User: The target is a response regulator transcription factor from Mucilaginibacter, possibly just one domain of it. What site does my nanobody address?

Target: MGKHIVLIEDEADILDSTTLLLEHAGFRVSGFKAFTTLEEIVALQPDCFLLDENLPGISGHIMCILFKSKPPTKDIPVVLISANPAIKQMAAIGEADAYVGKPFEIRELIDVLTRVMV

Starting nanobody: DVQLVESGGGLVQAGGSLRLSCAASGFTISDSYLLWGRQAPGKGREWVSFIIVSTGRTAYASSVKGRFTISRDNAKNTLYLQMNNLKPEDTALYYCAKIGDVDFRESSYSWGQGTQVTVSS

Co-folded model of the target and the binder:
Amino acid sequence: MGKHIVLIEDEADILDSTTLLLEHAGFRVSGFKAFTTLEEIVALQPDCFLLDENLPGISGHIMCILFKSKPPTKDIPVVLISANPAIKQMAAIGEADAYVGKPFEIRELIDVLTRVMV
Amino acid sequence: DVQLVESGGGLVQAGGSLRLSCAASGFTISDSYLLWGRQAPGKGREWVSFIIVSTGRTAYASSVKGRFTISRDNAKNTLYLQMNNLKPEDTALYYCAKIGDVDFRESSYSWGQGTQVTVSS
Repeated sequence: MGKHIVLIEDEADILDSTTLLLEHAGFRVSGFKAFTTLEEIVALQPDCFLLDENLPGISGHIMCILFKSKPPTKDIPVVLISANPAIKQMAAIGEADAYVGKPFEIRELIDVLTRVMV
Repeated sequence: DVQLVESGGGLVQAGGSLRLSCAASGFTISDSYLLWGRQAPGKGREWVSFIIVSTGRTAYASSVKGRFTISRDNAKNTLYLQMNNLKPEDTALYYCAKIGDVDFRESSYSWGQGTQVTVSS
């Protein structure tokens, strides 16, 4: 069916609205407010990670480094989202596949997600 | 069981240097993901530096890049943070943490107690 996005965003309003908009666009979305276990992530069979940069614990771009370092997740695309104007530099540090600035239009996010999952 | 003990903090003038240590016990750092974080008074915690010990891959927060260097000595089971060109805004409680291989929840991290760094102008 549609591609499966694992979305991690600690702000509930943004998590809920982004989930609804992506689901309307035909994606499957599993949303979380914080990182979880590798076992749970792998069981979801994600096609792409969509990570907010500002998360509890470590930041999104550091978790991207972790995902890229582990065989079950290293080949899964990662997109970072952030209101921080340094998001381009953070994405480069984390070796993320793309980034989207906040605020974003949903069309911009869909285009980015579609491009990285080819 | 897992313990992380920081040391090396203190009072230093702006422009000065300090080297922090994080002695680990209860696990071997060679296969670990480790970080240095800090918390200034009245502020939230922020990460400062990160290392995948097995590969040597490092990362730094933009506020400290070029000034701080994370390193380790696997034989001593110890993580280090070399802090150069310190600024008053670097004043914080500095702590190290271990992130799990398979459990990425913040509640599962192992944290040290921290060592205070105070930078006077």

Expert: The site is a hydrophobic helical face, including target Ile62, Ile65, Leu66 and Phe67, bordered by loops carrying Thr36, Thr37, Lys70 and Glu95. Every structure and binding outcome here is a model's prediction, not a measurement. The nanobody meets the helix with CDR1, CDR2 and framework Trp47, while CDR3 runs along target Thr36 to Leu38. Numbering is sequential along each chain, not an antibody scheme.

User: With the start as the current lead, what does Arg57Tyr/Phe104Leu do?

Expert: Predicted affinity falls sharply. In the lead, CDR2 Arg57 forms a salt bridge with target Glu95, and CDR3 Phe104 nestles among target Leu38, Ile41, Met63 and Phe67. The variant cannot be placed reliably, so the lost charge and the smaller hydrophobic side chain are both only possible causes.

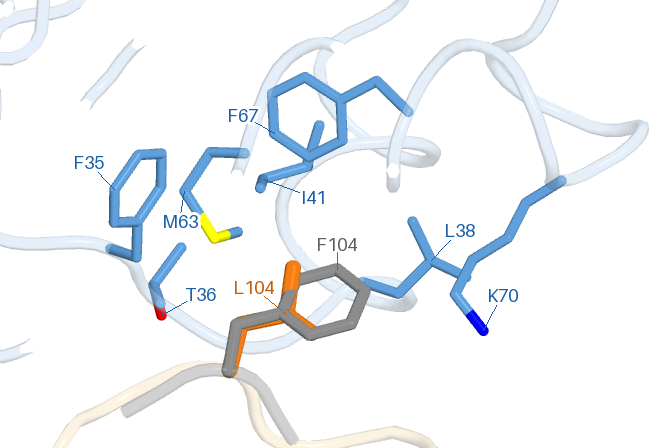
Phe104Leu near target Leu38, Met63 and Phe67, with the old side chain gray, the new one orange and target residues blue. Dashes in these pictures mark polar contacts in a single prediction; a bond that most other predictions lack is treated as absent in the text.

User: And Arg57Lys/Arg105Ser?

Expert: Computed binding goes down. Binder Arg57 also hydrogen-bonds to the backbone of target Ile93, while CDR3 Arg105 rests on target Thr36. Lysine keeps the charge, whereas serine gives up both charge and reach, but with no dependable structure neither can be singled out.

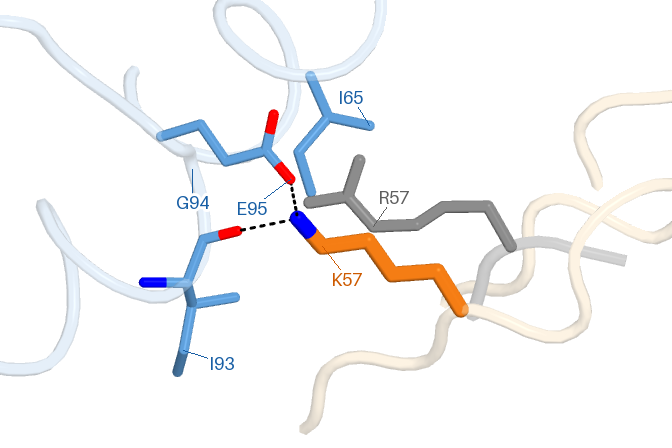
Arg57Lys beside target Ile65, Ile93 and Glu95.

User: What about Tyr33Ile, in CDR1?

Expert: This variant ranks far lower. Binder Tyr33 lies against target Leu66 and hydrogen-bonds to Ser69 and Lys70. Isoleucine has neither the ring nor the hydroxyl, a likely reason for the drop, though its own position is uncertain.

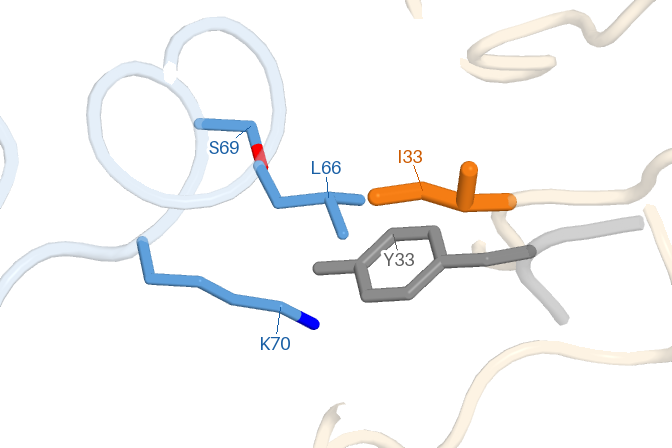
Tyr33Ile with target Leu66, Ser69 and Lys70.

User: How does Asp101Glu/Phe104Trp fare?

Expert: Predicted binding is improved, and this becomes the current lead. In CDR3, Glu101 keeps the backbone hydrogen bond to target Lys70 and adds a salt bridge with it, plausibly through its longer reach. Trp104 stays on target Phe67 but trades Leu38, Ile41, Met63 and a backbone bond with Thr36 for Phe35, Leu66 and Lys70. Binder Tyr33 loses its hydrogen bond to Lys70. Either mutation, or both, could supply the gain.

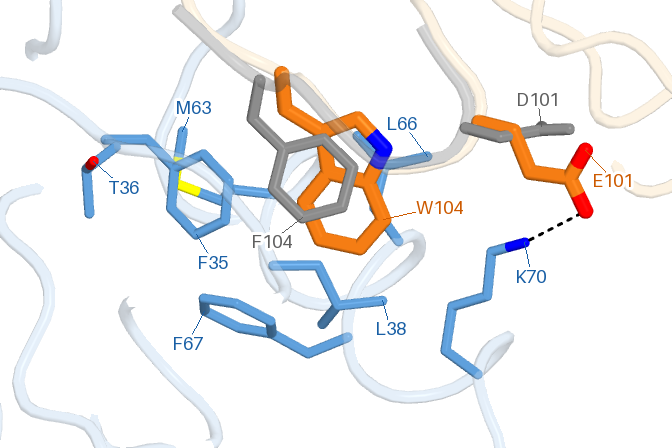
Asp101Glu/Phe104Trp among target Phe35, Leu66, Phe67 and Lys70.

User: From there, what does Arg57Lys/Trp104Phe give?

Expert: Predicted affinity falls. Lys57 still pairs with target Glu95 but misses the Ile93 backbone. Phe104 touches target Phe35, Met63 and Leu66, without tryptophan's hold on Phe67 and Lys70. Binder Tyr33 regains its bond to Lys70, apparently too little to compensate.

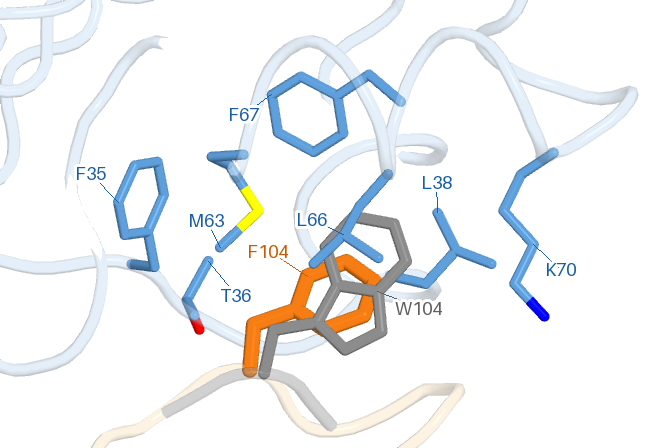
Trp104Phe with target Phe35, Met63, Leu66 and Phe67.

User: What happens with Asp103Lys?

Expert: Computed binding drops steeply. CDR3 Asp103 sits against target Thr37, and the variant has no trustworthy placement. That contact alone does not explain the loss; reversing the charge may disturb the loop or its electrostatic surroundings.

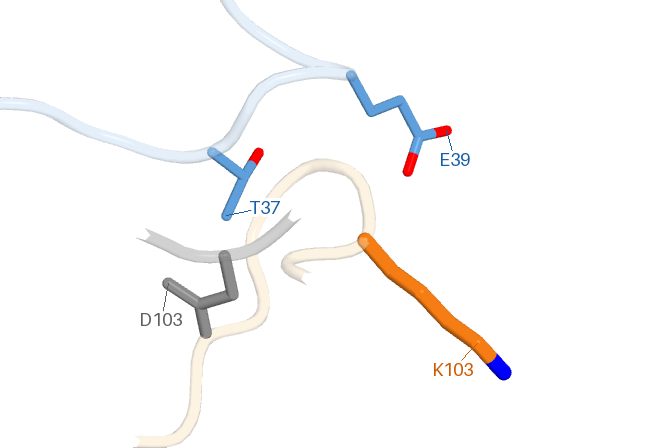
Asp103Lys laid onto the lead's pose, near target Thr37 and Glu39.

User: And Tyr33His/Arg105Glu?

Expert: Predicted binding is greatly reduced. In the lead, Tyr33 touches target Leu66 and Lys70 and hydrogen-bonds to Ser69, while Arg105 meets Thr36. Histidine is shorter than tyrosine, and glutamate reverses arginine's charge. Either might matter, but the modelled complex is too uncertain to tell.

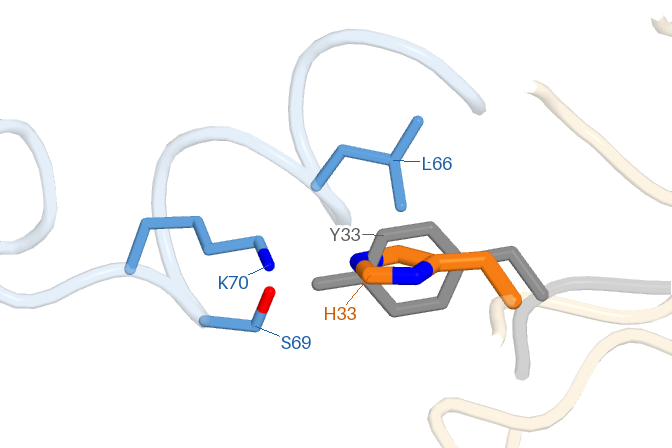
Tyr33His beside target Leu66, Ser69 and Lys70.

User: How about Phe50Ser/Asp103Asn?

Expert: It ranks far below the lead. CDR2 Phe50 covers target Ile62 and Leu66, a greasy patch that a small polar serine would probably leave exposed. Asparagine also removes the binder's charge beside target Thr37. No reliable pose emerges, and the effects cannot be separated.

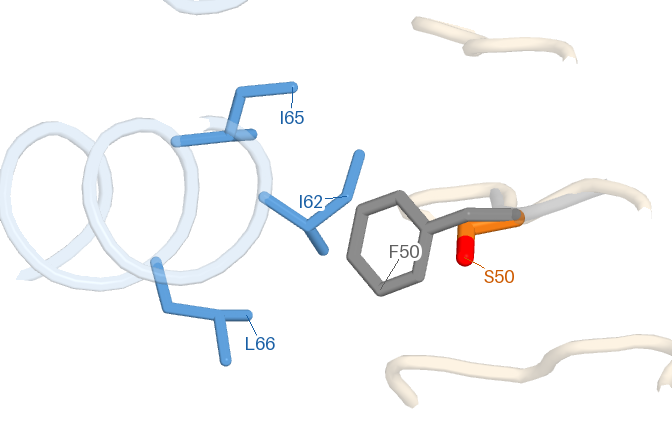
Phe50Ser superimposed on the lead's pose, with target Ile62, Ile65 and Leu66.

User: What does Arg57Tyr do alone?

Expert: Predicted affinity goes down. Tyr57 lies against target Ile65 and Ile93 but forms neither the Glu95 salt bridge nor the bond to the Ile93 backbone. Binder Tyr33 also slips off target Lys70, and Phe50 off Leu66. Ring packing seems a poor substitute for a positive hydrogen-bond donor here.

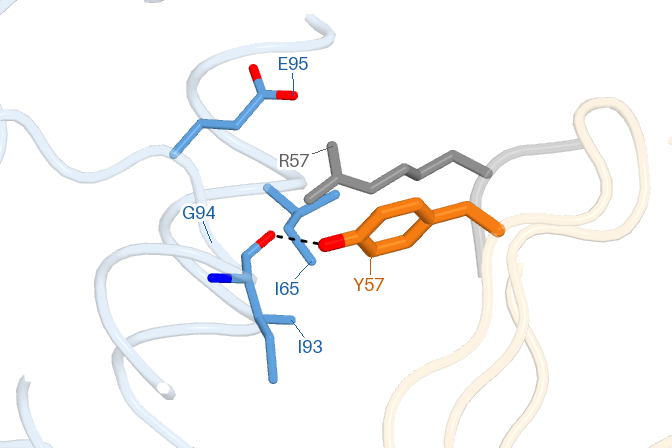
Arg57Tyr next to target Ile65, Ile93 and Glu95.

User: And Ile52Tyr, in CDR2?

Expert: Predicted affinity rises sharply, making this the current lead. Isoleucine touched only target Ile65, whereas tyrosine spans Ile65 and Ser69. Its neighbours gain too: binder Trp47 hydrogen-bonds to target Ser59, Phe50 reaches Ile65, and binder Ala59 meets Ile62. The long ring with its polar tip probably suits this boundary between hydrophobic and polar surface, seating CDR2 more snugly.

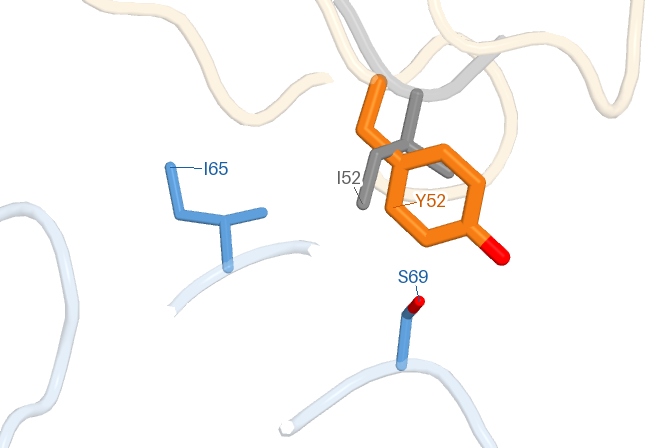
Ile52Tyr with target Ile65 and Ser69.

User: What comes of Tyr52His/Arg105Lys?

Expert: Computed binding falls a long way, and the variant's placement is unresolved. Histidine may be too small to span target Ile65 and Ser69 as Tyr52 does. Lysine stays positive but may not reproduce Arg105's fit against target Thr36 and Thr37.

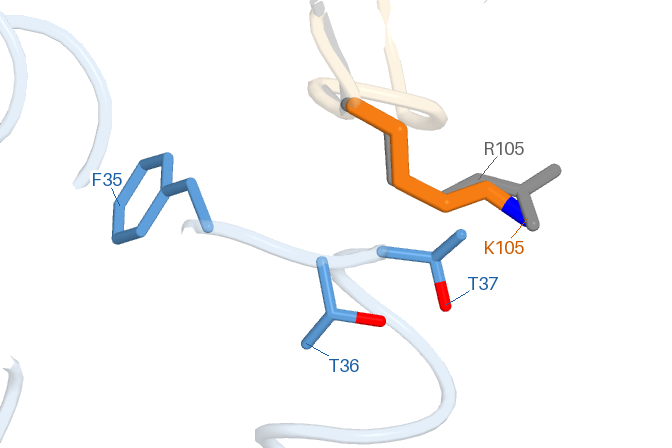
Arg105Lys near target Phe35, Thr36 and Thr37.

User: How does Tyr33Lys compare?

Expert: It ranks much lower. The lead's Tyr33 fits against target Leu66, Ser69 and Lys70, hydrogen-bonding to Ser69. Lysine's contacts cannot be established, but since isoleucine also fares badly, losing tyrosine's shape and hydroxyl is a likelier common cause than charge repulsion.

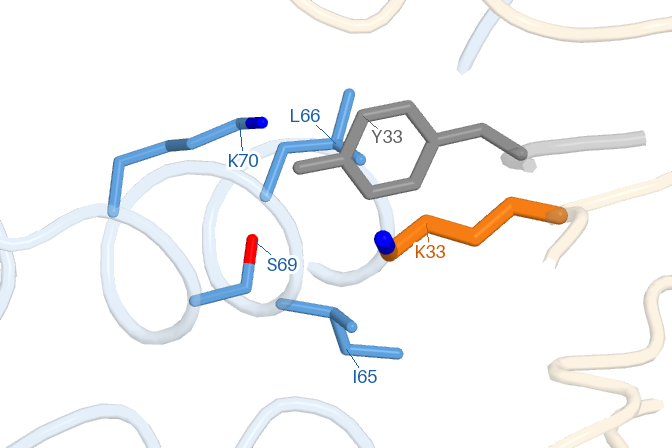
Tyr33Lys among target Leu66, Ser69 and Lys70.

User: What about Glu101Trp/Arg105Tyr?

Expert: Predicted binding is strongly reduced. Tryptophan cannot make Glu101's salt bridge to target Lys70, and tyrosine replaces the arginine lying along target Thr36 and Thr37. Bulky rings may also crowd CDR3, though there is no credible pose to confirm it.

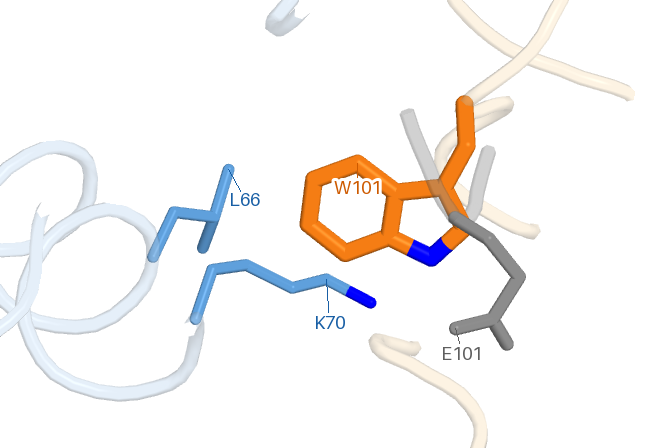
Glu101Trp overlaid on the lead's pose, beside target Leu66 and Lys70.

User: And Ala59Phe?

Expert: Computed binding goes down. This CDR2 position extends from target Ile62 to Ile65 and Ile93, and binder Glu106 and Tyr109 pick up target Pro56 and Gly57. However, binder Phe50 and Arg57 lose their packing against Ile65, and Arg57 against Glu95. The large ring appears to displace useful neighbours.

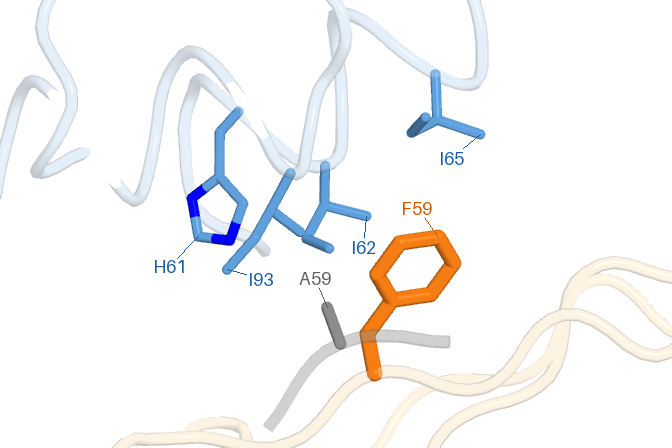
Ala59Phe with target Ile62, Ile65 and Ile93.

User: What does Val102Leu/Asp103Ser do?

Expert: Predicted affinity falls heavily. CDR3 Val102 leans on target Leu38 and pairs with it backbone to backbone, while Asp103 touches Thr37. The mutations might upset that alignment, but the variant's structure is too doubtful to show it.

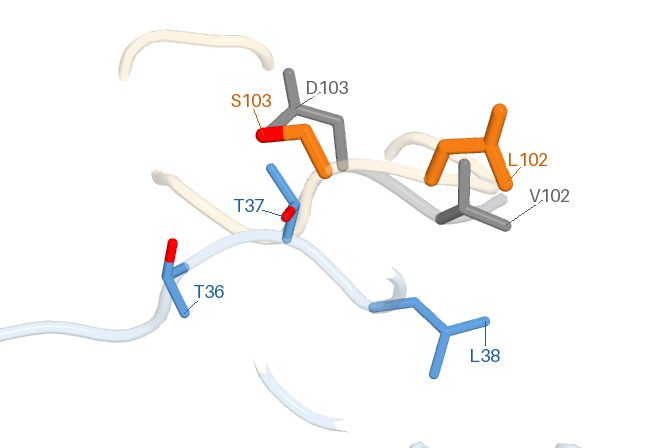
Val102Leu/Asp103Ser along target Thr36, Thr37 and Leu38.

User: How about Tyr52His/Ile99Val?

Expert: The variant ranks far lower. His52 loses target Ile65 and only grazes Ser69. In CDR3, Val99 gives up isoleucine's contact with target Ile58 and merely brushes Leu66. Binder Trp47 also loses its bond to target Ser59. Both smaller side chains seem to leave the interface underfilled.

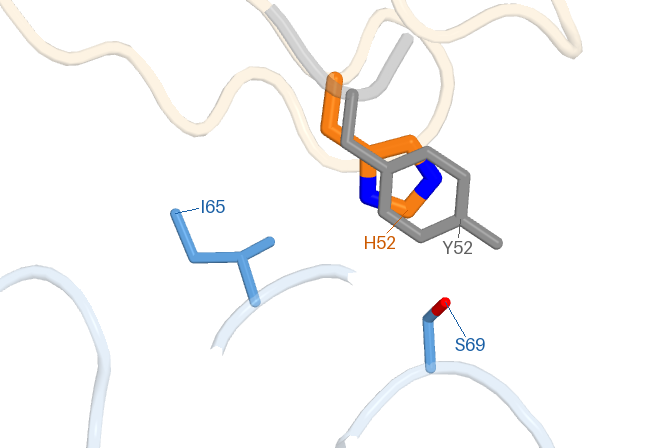
Tyr52His beside target Ile65 and Ser69.

User: And Tyr52His/Ile99Phe?

Expert: Predicted binding is again much reduced, here without a convincing pose. Phenylalanine may fit poorly where Ile99 meets target Ile58. Yet every variant carrying His52 drops sharply, so histidine could be responsible, and the tolerance of position 99 remains unclear.

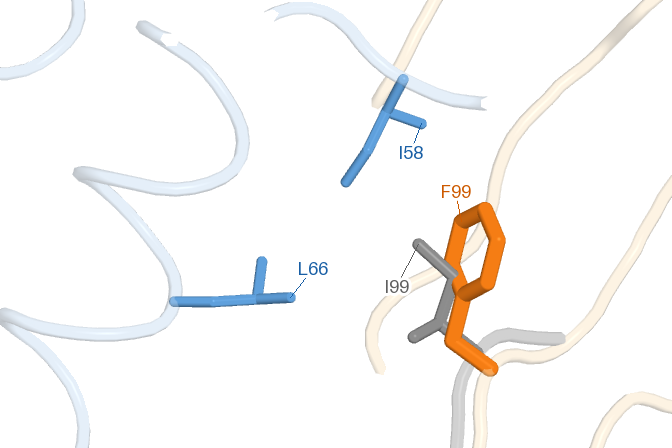
Ile99Phe placed on the lead's pose, near target Ile58 and Leu66.

User: What happens with Arg57Lys/Ala59Val?

Expert: Computed binding goes up, and this becomes the current lead. Lys57 retains arginine's contacts, including the target Glu95 salt bridge and Ile93 backbone bond, and now also packs against Ile93. Val59 adds target His61 to Ile62, although binder Trp47 loses its bond to target Ser59. Valine may fill space without phenylalanine's crowding. Lys57 also appears in lower-ranked variants, so context probably matters, and neither mutation earns sole credit.

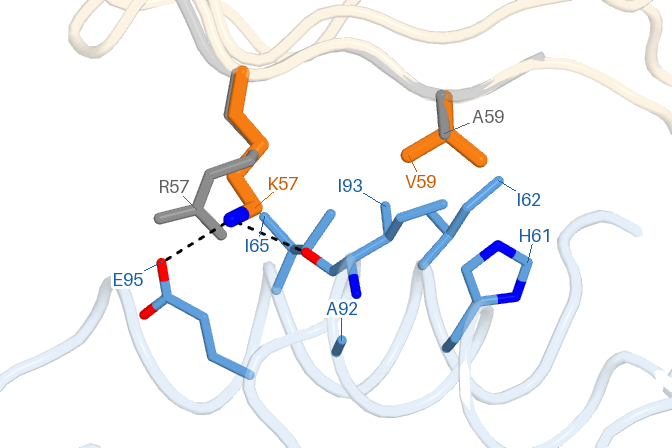
Arg57Lys/Ala59Val with target His61, Ile62, Ile93 and Glu95.

User: Which design ranks highest overall?

Expert: That one, carrying Ile52Tyr/Arg57Lys/Ala59Val/Asp101Glu/Phe104Trp. It ranks far above the start, and its interface is predicted with confidence.

Final nanobody: DVQLVESGGGLVQAGGSLRLSCAASGFTISDSYLLWGRQAPGKGREWVSFIYVSTGKTVYASSVKGRFTISRDNAKNTLYLQMNNLKPEDTALYYCAKIGEVDWRESSYSWGQGTQVTVSS

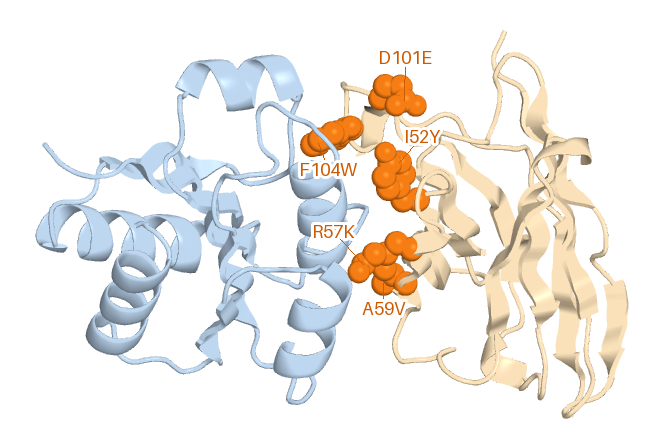
The whole final complex, with the target pale blue, the binder pale orange and side chains that differ from the start as orange spheres.

User: So what does this target want from a binder?

Expert: The predictions favor aromatic cover over the target's helical face, from binder Tyr33, Trp47, Phe50, Tyr52 and Trp104. The evidence is clearest for the tyrosines, which both reach target Ser69 from neighbouring hydrophobic residues.

At the edges they favor complementary charges: lysine or arginine at binder position 57 for target Glu95, and glutamate at 101 for target Lys70. A small hydrophobic residue suits binder position 59. Support for Glu101 with Trp104, and for Lys57 with Val59, comes only as pairs. In CDR3 they favor keeping Asp103 and, less certainly, Ile99, Val102 and Arg105.

They argue against replacing Tyr33, shrinking the side chains at 50 or 52, putting a large ring at 57 or 59, or placing a positive charge at 103.